# Fitting a nanobody to a helical face of a globin

A helical surface that mixes acidic, basic and nonpolar side chains poses a chemical problem: a binder must cover the greasy patches while compensating the polar groups it deprives of water. Here the surface belongs to a globin from Patella, and the binder is a nanobody.

Target sequence: MTTICNMGCGSSQNGTTGSETMLTKQDEELIRTSWAEFKNGDVVMDGLHMYYRFFETNPEAKEFFGFAKEGEVNAENNKFRAHVKNVFDIVGGAVDGMDNITEVKEICYDLGVRHKAYGVPSKYFKVVGNSLIYALDRKLHLDSNTKKAWVRLYSIIESEAKRGMAAA

Starting nanobody: QVQLQESGGGLVQPGGSLRLSCAASGSISKINEMGWYRQAPGKQREPVAISPSSGITNYAEPVKGRFTISRDNAQNKVYLQMNSLKPEDTAVYYCWLLDLGGRRQSWGQGTQVTVSS

Predicted complex (target, then binder):
Amino acid sequence: MTTICNMGCGSSQNGTTGSETMLTKQDEELIRTSWAEFKNGDVVMDGLHMYYRFFETNPEAKEFFGFAKEGEVNAENNKFRAHVKNVFDIVGGAVDGMDNITEVKEICYDLGVRHKAYGVPSKYFKVVGNSLIYALDRKLHLDSNTKKAWVRLYSIIESEAKRGMAAA
Amino acid sequence: QVQLQESGGGLVQPGGSLRLSCAASGSISKINEMGWYRQAPGKQREPVAISPSSGITNYAEPVKGRFTISRDNAQNKVYLQMNSLKPEDTAVYYCWLLDLGGRRQSWGQGTQVTVSS
């Protein structure tokens, strides 16, 4: 039954923390508030830390990123900065689209199809999400509820991207 | 809405080259992605090359090293230089745009590329 993953509310064995596929109104509010704060700074410079963390924990992943093969991964690398800008533009689009999650899911599904075509292993979607939340937390010192809200949002993105990868 | 017009397809011999062009017109947000998909007979449409308005271009594995995407952000145009063409590159090539501000995908009508001796 397709609803088992989202019906964990009635069963403790399916109710893993932050893995439910639904966002509450409180989740959306916490995400929007924290995202607004993050955007108040230098999104690109703060966002670089997502990838510093990502490559620190997964150095082998550099082979899938042209900017990491063609130069040092640091703030002086223009291609790296541009990549980070694009990633955080996508994150902002997802935040803005929480009211119409169906459209966000369609975009994430296609993102998965594209990454399969690029040859990127699906396991990196989880690691990238952990790194995104690390970068937000580093800047904003997120409380537990806000961090859980971001985990839930990213779980939706990850699930749809992996679904797109599997169908390709 | 956004309108996409492709050009540059045609018949070419194996090993040959073609350059596809696509012009986007209409209301397009500053934050977007443009690129190319293709659909061979009897197959599903697949991504070929994607260029964000900022960031790194991405290529499907079968075309890496042979195809080069480029874009003119000021004019909202995207180009696909296809070198070392093979019969398996035969497909209808579609220009594609994702408008992140509007969360909408747009597709061109497609241009046929045929690689055959």
């Amino acid at each position: 039954m397709t609803t088992i993953c989202n019906m964990g509310c009635g069963s403790s064995q399916n109710g893993t923390t932050g893995s439910e596929t639904m966002l509450t109104k409180q989740d959306e509010e916490l995400i929007r508030t924290s995202w607004a704060e993050f955007k108040n700074g230098d999104v690109v410079m703060d966002g670089l830390h997502m990838y510093y963390r990502f490559f620190e924990t997964n150095p082998e992943a550099k082979e899938f990123f042209g900017f990491a093969k063609e130069g040092e991964v640091n703030a002086e690398n223009n291609k790296f900065r541009a990549h980070v800008k694009n990633v955080f533009d996508i994150v902002g689009g997802a935040v803005d689209g929480m009211d119409n999650i169906t459209e966000v899911k369609e975009i994430c599904y296609d993102l998965g199809v594209r990454h399969k075509a690029y040859g990127v292993p699906s396991k990196y979607f989880k690691v990238v999400g952990n790194s995104l939340i690390y970068a937000l937390d580093r800047k904003l010192h997120l409380d537990s509820n806000t961090k859980k809200a971001w985990v839930r949002l990213y779980s939706i993105i990850e699930s749809e991207a992996k679904r797109g990868m599997a169908a390709a | 809405q956004v309108q996409l017009q492709e050009s540059g397809g045609g018949l070419v011999q194996p090993g040959g080259s073609l350059r596809l062009s696509c012009a986007a017109s209409g209301s397009i947000s500053k934050i977007n992605e443009m690129g190319w998909y293709r659909q061979a007979p009897g197959k599903q449409r697949e991504p070929v090359a994607i260029s964000p308005s900022s960031g790194i271009t991405n290529y499907a594995e079968p075309v890496k090293g042979r195809f080069t995407i480029s874009r003119d952000n000021a004019q909202n145009k995207v180009y696909l230089q296809m070198n070392s063409l093979k019969p398996e590159d035969t497909a209808v090539y579609y220009c594609w745009l994702l408008d992140l501000g509007g969360r909408r995908q747009s597709w061109g009508q497609g241009t046929q590329v045929t690689v055959s001796s």

Numbering is sequential along each chain, without an antibody scheme. All structures and outcomes are computed rather than measured, so real binding may differ.

Initially, binder E33 forms a salt bridge with target R114, which binder Y37, P47, I50 and W96 also contact. Binder L98 and R103, in CDR3, lie against target I107. Each step is compared with the baseline, the best design so far.

## 1. S54->Y + W96->H

Predicted affinity decreases. Binder S54, in CDR2, grazes target A82, K85 and N86, while W96, in CDR3, rests against target R114. Tyrosine adds bulk and histidine offers a smaller ring, but the variant cannot be placed reliably, so the cause stays open. Both changes are dropped.

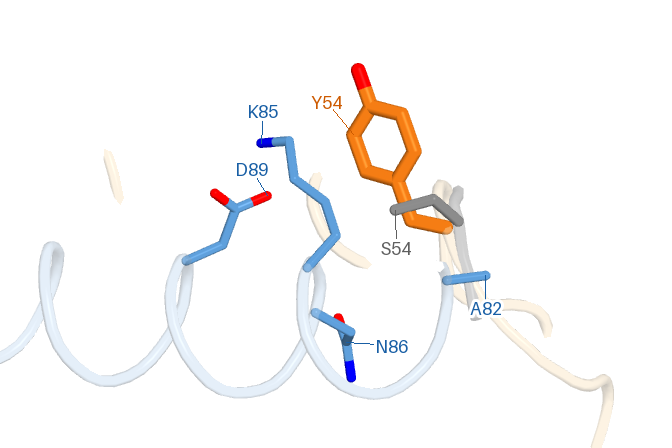
S54->Y near target A82, K85, N86 and D89, with the old side chain gray, the new one orange and target residues blue. Dashes in these pictures mark polar contacts in a single prediction; the text counts only contacts that most of the models share.

## 2. P52->M + L100->A

Computed binding goes down. Binder P52 (CDR2) and L100 (CDR3) only brush target N86 and I90, respectively. Methionine needs more room and alanine offers less nonpolar surface, though with no dependable model of the complex, neither can be singled out. The baseline stays.

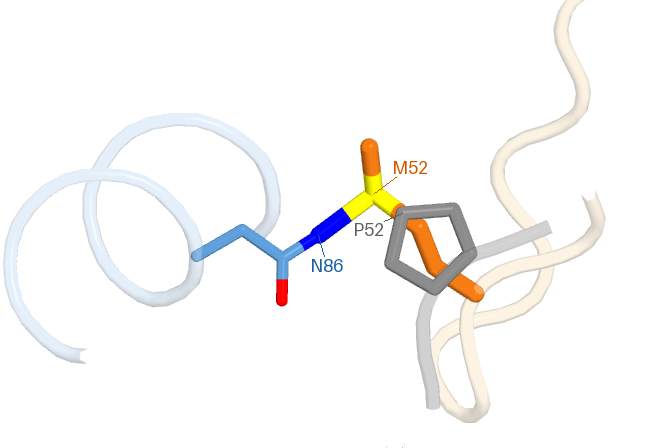
P52->M beside target N86.

## 3. P52->S + Y59->F

Predicted binding is stronger. Both CDR2 positions keep their faint contacts, 52 with target N86 and 59 with target A117 and Y118. The nanobody shifts, however: its S54 gains a hydrogen bond to target N86, and its I56 trades target F67 for H83. Losing proline may let the loop settle differently, although neither change is isolated. Both enter the baseline.

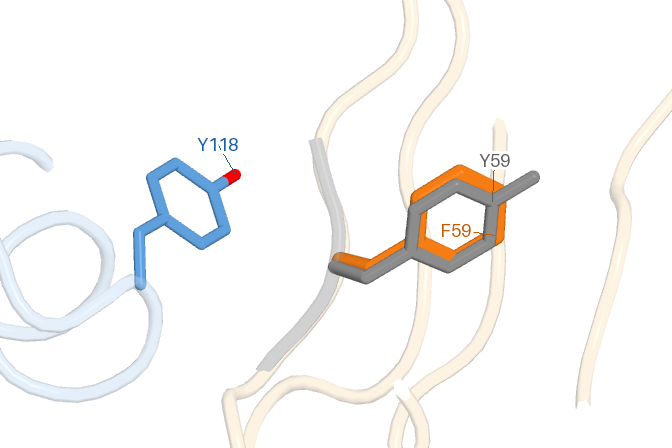
Y59->F beside target Y118.

## 4. E33->Q + I50->V + W96->G + Q105->T

Predicted affinity decreases sharply. In the baseline, binder E33 (CDR1) hydrogen-bonds to the backbone of target T3, I50 and W96 lie against target R114, and Q105 (CDR3) hydrogen-bonds to target D110. Removing a charge and shortening the other side chains plausibly strips away too much interface, but no reliable complex emerges to confirm this. None is kept.

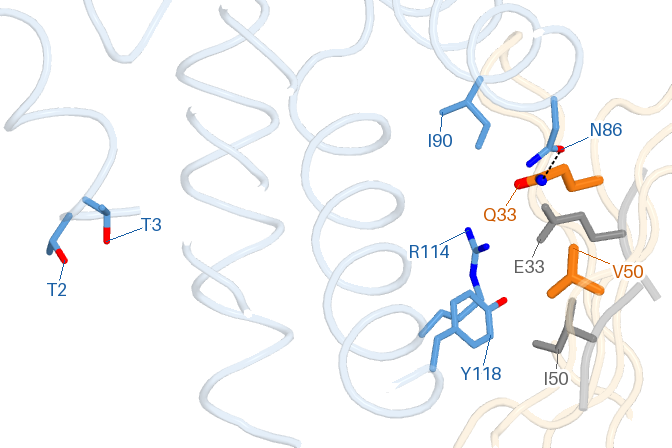
E33->Q and I50->V among target T2, T3, N86, I90, R114 and Y118.

## 5. R103->K

Computed binding is essentially unchanged. The binder's arginine contacts target G97 and I107 and forms a salt bridge with target E103; lysine instead lies against target D96 and G97. Elsewhere, binder K30 pairs with target D89 but approaches the like-charged K85, while binder I31 loses target D89 and S54 its hydrogen bond. Gains and losses may cancel. Arginine stays.

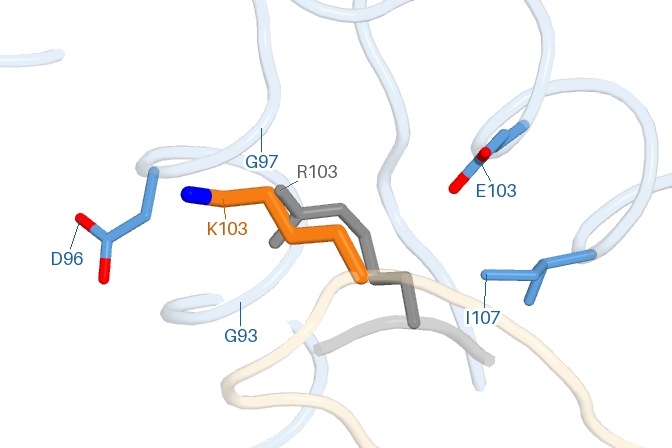
R103->K near target G93, D96, G97, E103 and I107.

## 6. K30->S + I56->S + F59->Y + G101->R

The predicted effect is positive. Binder I56 lay against target T2, H83 and N86, whereas the smaller serine just skims A82 and H83. Positions 30 and 101 have no lasting target contact before or after, and 59 remains peripheral.

Binder E33 gains a hydrogen bond to target N86 as S54 loses its own. Binder S54 and Q105 settle against target A82 and D110, while I31 and R103 leave target D89 and I107. The benefit cannot be assigned to one change, and all are carried forward.

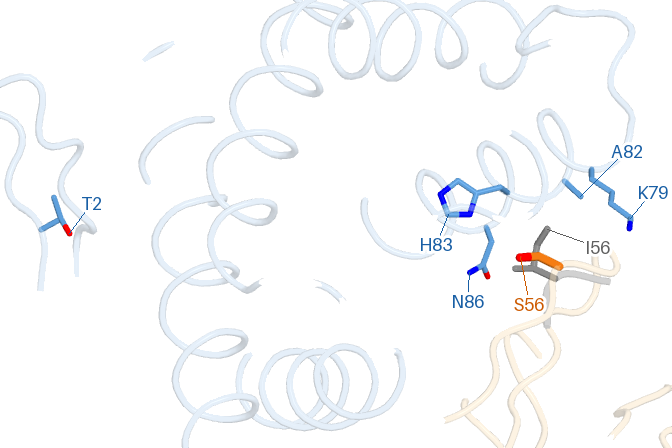
I56->S near target T2, K79, A82, H83 and N86.

## 7. S52->F + N58->F

This variant is expected to be a weaker binder. In CDR2, position 52 moves from target N86 to Y118, and position 58 adds target A117 to its Y118 contact. Binder N32 and I50 gain contacts, but E33 and Y37 lose hydrogen bonds to target N86 and R114, and P47 leaves target V113. The rings seem to gain contact at the expense of the existing fit. The baseline stands.

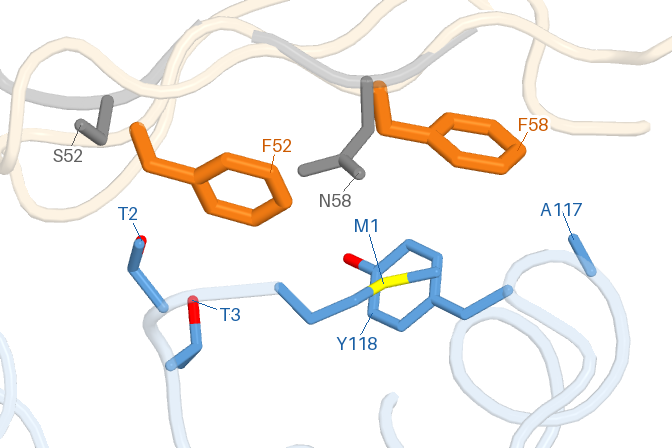
N58->F and S52->F near target M1, T2, T3, A117 and Y118, with the old binder laid onto the new pose.

## 8. Y59->F

Predicted affinity holds steady. With or without its hydroxyl, the binder's ring only grazes target A117 and Y118. This suggests that the same change contributed little in step 3. Tyrosine is retained.

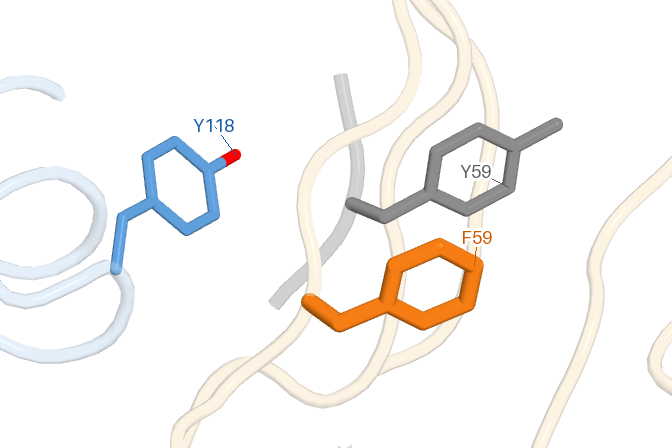
Y59->F next to target Y118.

## 9. S54->G

The predicted effect is neutral. Binder S54 rests against target A82, and glycine loosens that contact. The serine side chain apparently contributes little in this baseline, which is left as it is.

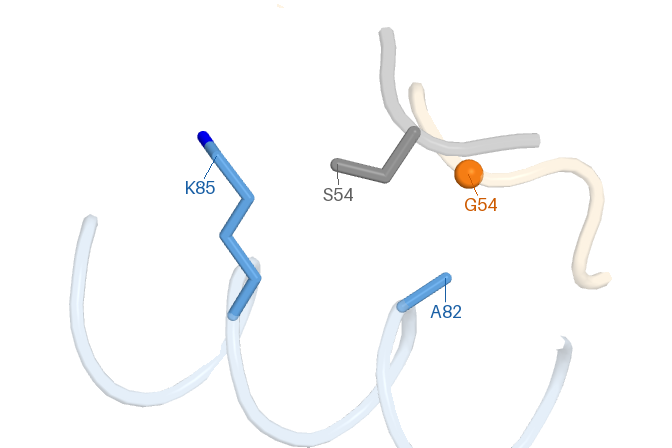
S54->G near target A82 and K85.

## 10. S52->W + S54->W + Y59->W + Q105->R

Computed binding goes down steeply. Binder S52 and S54 sit against target N86 and A82, Y59 is peripheral, and Q105 hydrogen-bonds to target D110. Tryptophans in place of serines could crowd the target helix, but the variant's position is too uncertain to show it. All are discarded.

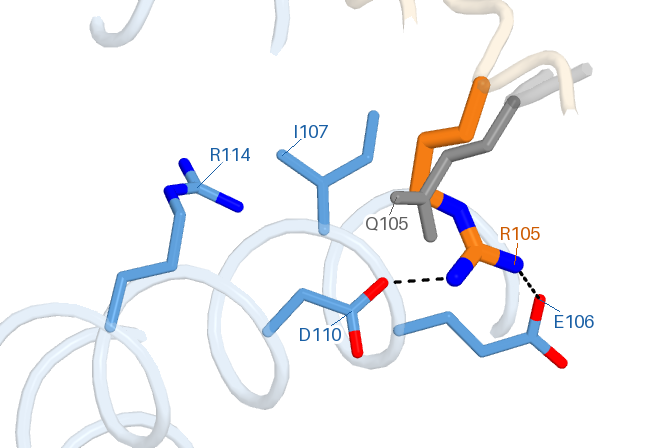
Q105->R near target E106, I107, D110 and R114.

## 11. S52->P + R101->G + G102->L + Q105->R

Predicted binding stays about level. Binder P52 keeps the contact with target N86, and CDR3 positions 101 and 102 still make no lasting contact. Binder R105 exchanges glutamine's hydrogen bond to target D110 for a salt bridge with E106. Binder Y37 switches its hydrogen bond from target R114 to D110, and W96 loses its close contact with R114.

Since arginine at 105 is tolerated here, the tryptophans become the likelier problem in step 10. The baseline is unchanged.

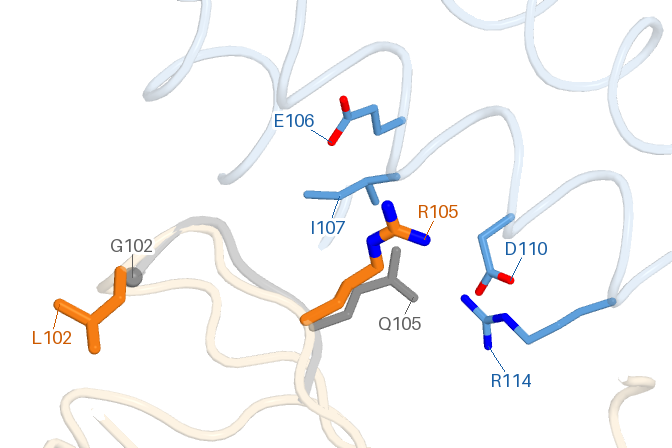
Q105->R and G102->L near target E106, I107, D110 and R114.

## 12. G102->R

Predicted affinity increases greatly. The binder's glycine had no lasting contact, and arginine only brushes target E103. Binder R103 regains target I107, and Y37 moves its hydrogen bond from target R114 to D110. Binder W96 loosens from target R114, and Q105 loses its hydrogen bond to D110.

These contacts hardly explain so large a gain. Longer-range attraction to the acidic target residues E103, E106 and D110 is one possibility. This variant becomes the baseline.

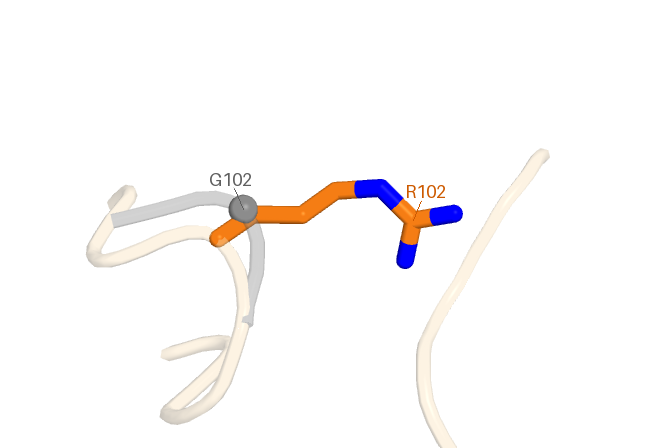
G102->R, with no target residue close enough to be drawn.

## 13. S54->M + S56->N + W96->D + L98->S

The predicted effect is strongly negative. Binder S54 now hydrogen-bonds to the backbone of target A82, and L98 covers target I107, while S56 and W96 touch the target only lightly. Methionine cannot replace the hydroxyl, serine gives up nonpolar surface, and aspartate may repel target D110. Without a trustworthy complex, these remain possibilities. Nothing is kept.

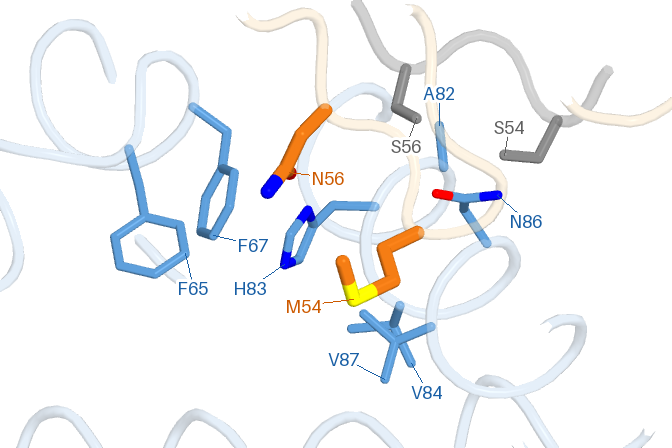
S54->M and S56->N near target A82, H83 and N86, with the variant laid onto the earlier design's pose.

## 14. E33->N + N58->F

Predicted binding is much weaker. Binder E33 forms a salt bridge with target R114, which the shorter, neutral asparagine cannot reproduce, and N58 lies against target Y118. The variant cannot be positioned with confidence, and phenylalanine at 58 also featured in the decrease at step 7, so either change may contribute. The baseline holds.

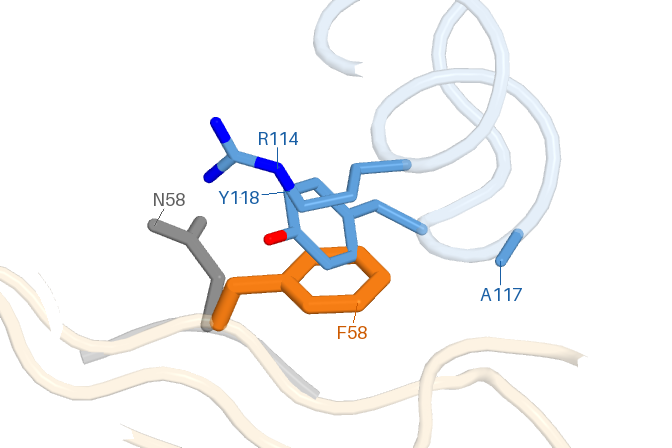
N58->F near target R114, A117 and Y118, with the variant laid onto the earlier design's pose.

## 15. S52->K + N58->S

Computed binding goes down markedly. Binder S52 and N58 rest against target N86 and Y118. A long, charged lysine may fit poorly where serine and proline are accommodated, and serine at 58 may lose contact with the ring. No credible complex is available to distinguish these ideas, and both changes are dropped.

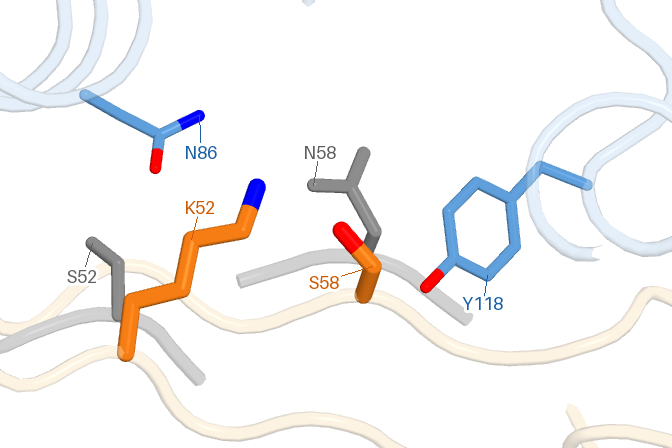
S52->K and N58->S near target N86 and Y118.

## 16. Q105->K

Predicted affinity scarcely moves. Binder Q105 skims target E106 and D110. Lysine forms a salt bridge with D110, but binder Y37 loses its hydrogen bond to that same residue, so one interaction seems simply to replace another. Glutamine stays.

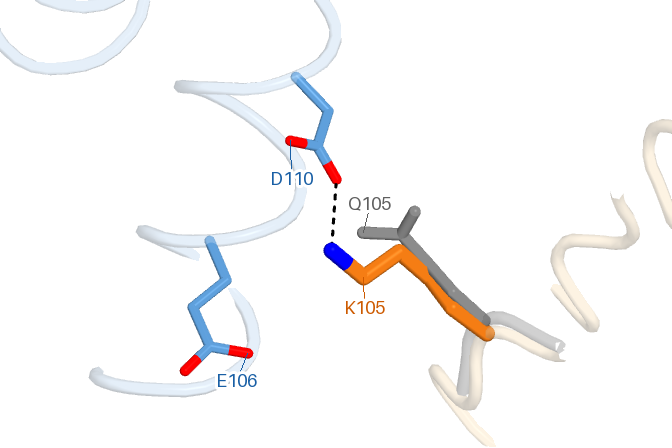
Q105->K near target E106 and D110.

## 17. R102->N

This variant is expected to be a far weaker binder. The light contact between binder R102 and target E103 disappears, and a new contact between binder L100 and target I107 does not compensate. Glycine and asparagine both fare much worse than arginine here, which is consistent with a role for charge or reach. Arginine is retained.

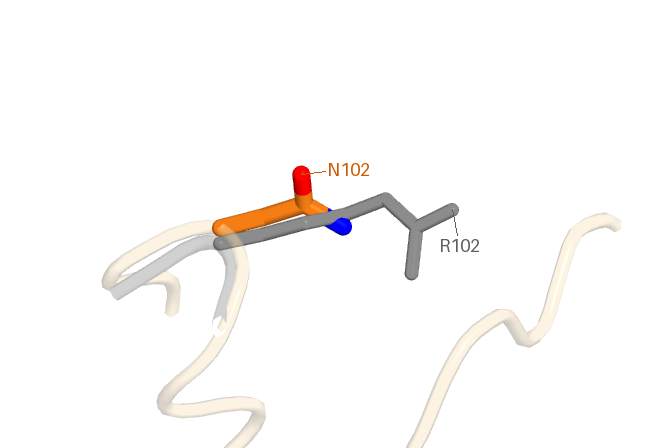
R102->N, with no target residue near enough to be drawn.

## What this target wants from a binder

The best design comes from step 12 and carries K30->S + P52->S + I56->S + G101->R + G102->R. Its interface is modelled with confidence, and its predicted binding is much stronger than at the start.

Final nanobody: QVQLQESGGGLVQPGGSLRLSCAASGSISSINEMGWYRQAPGKQREPVAISSSSGSTNYAEPVKGRFTISRDNAQNKVYLQMNSLKPEDTAVYYCWLLDLRRRRQSWGQGTQVTVSS

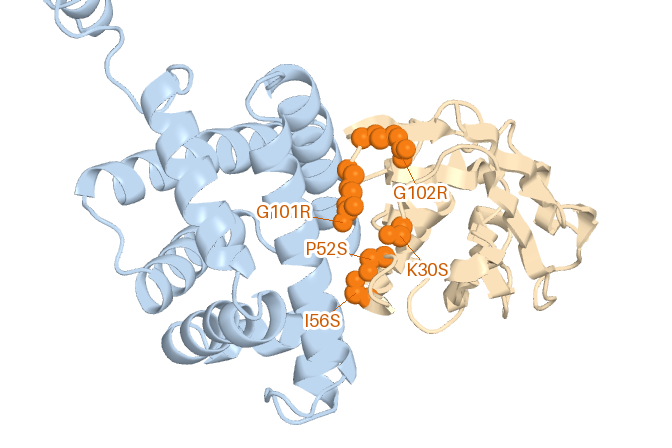
The final complex, with the target pale blue, the binder pale orange and side chains that differ from the start as orange spheres.

The predictions most clearly favor arginine at binder position 102, near target E103. Beside it, binder R103 forms a salt bridge with that glutamate, although lysine did about as well in an earlier baseline. Nonpolar binder L98 and L100 cover target I107 and I90.

At the center, the model pairs acidic binder E33 with target R114, flanked by binder P47, I50 and Y37, whose hydroxyl bonds to target D110. Binder N58 lies against target Y118, while framework E61 and K64 hydrogen-bond to the backbone of target A117 and Y118. None of these was changed alone, so their individual importance is inferred.

The predictions also favor small side chains at binder 52 and 54, facing target N86 and A82, and allow some variety at 59 and 105. They disfavor combinations that put bulky residues at 52 or 54, replace E33 or N58, or shrink W96. An added salt bridge offers no expected benefit when it displaces an equally useful interaction.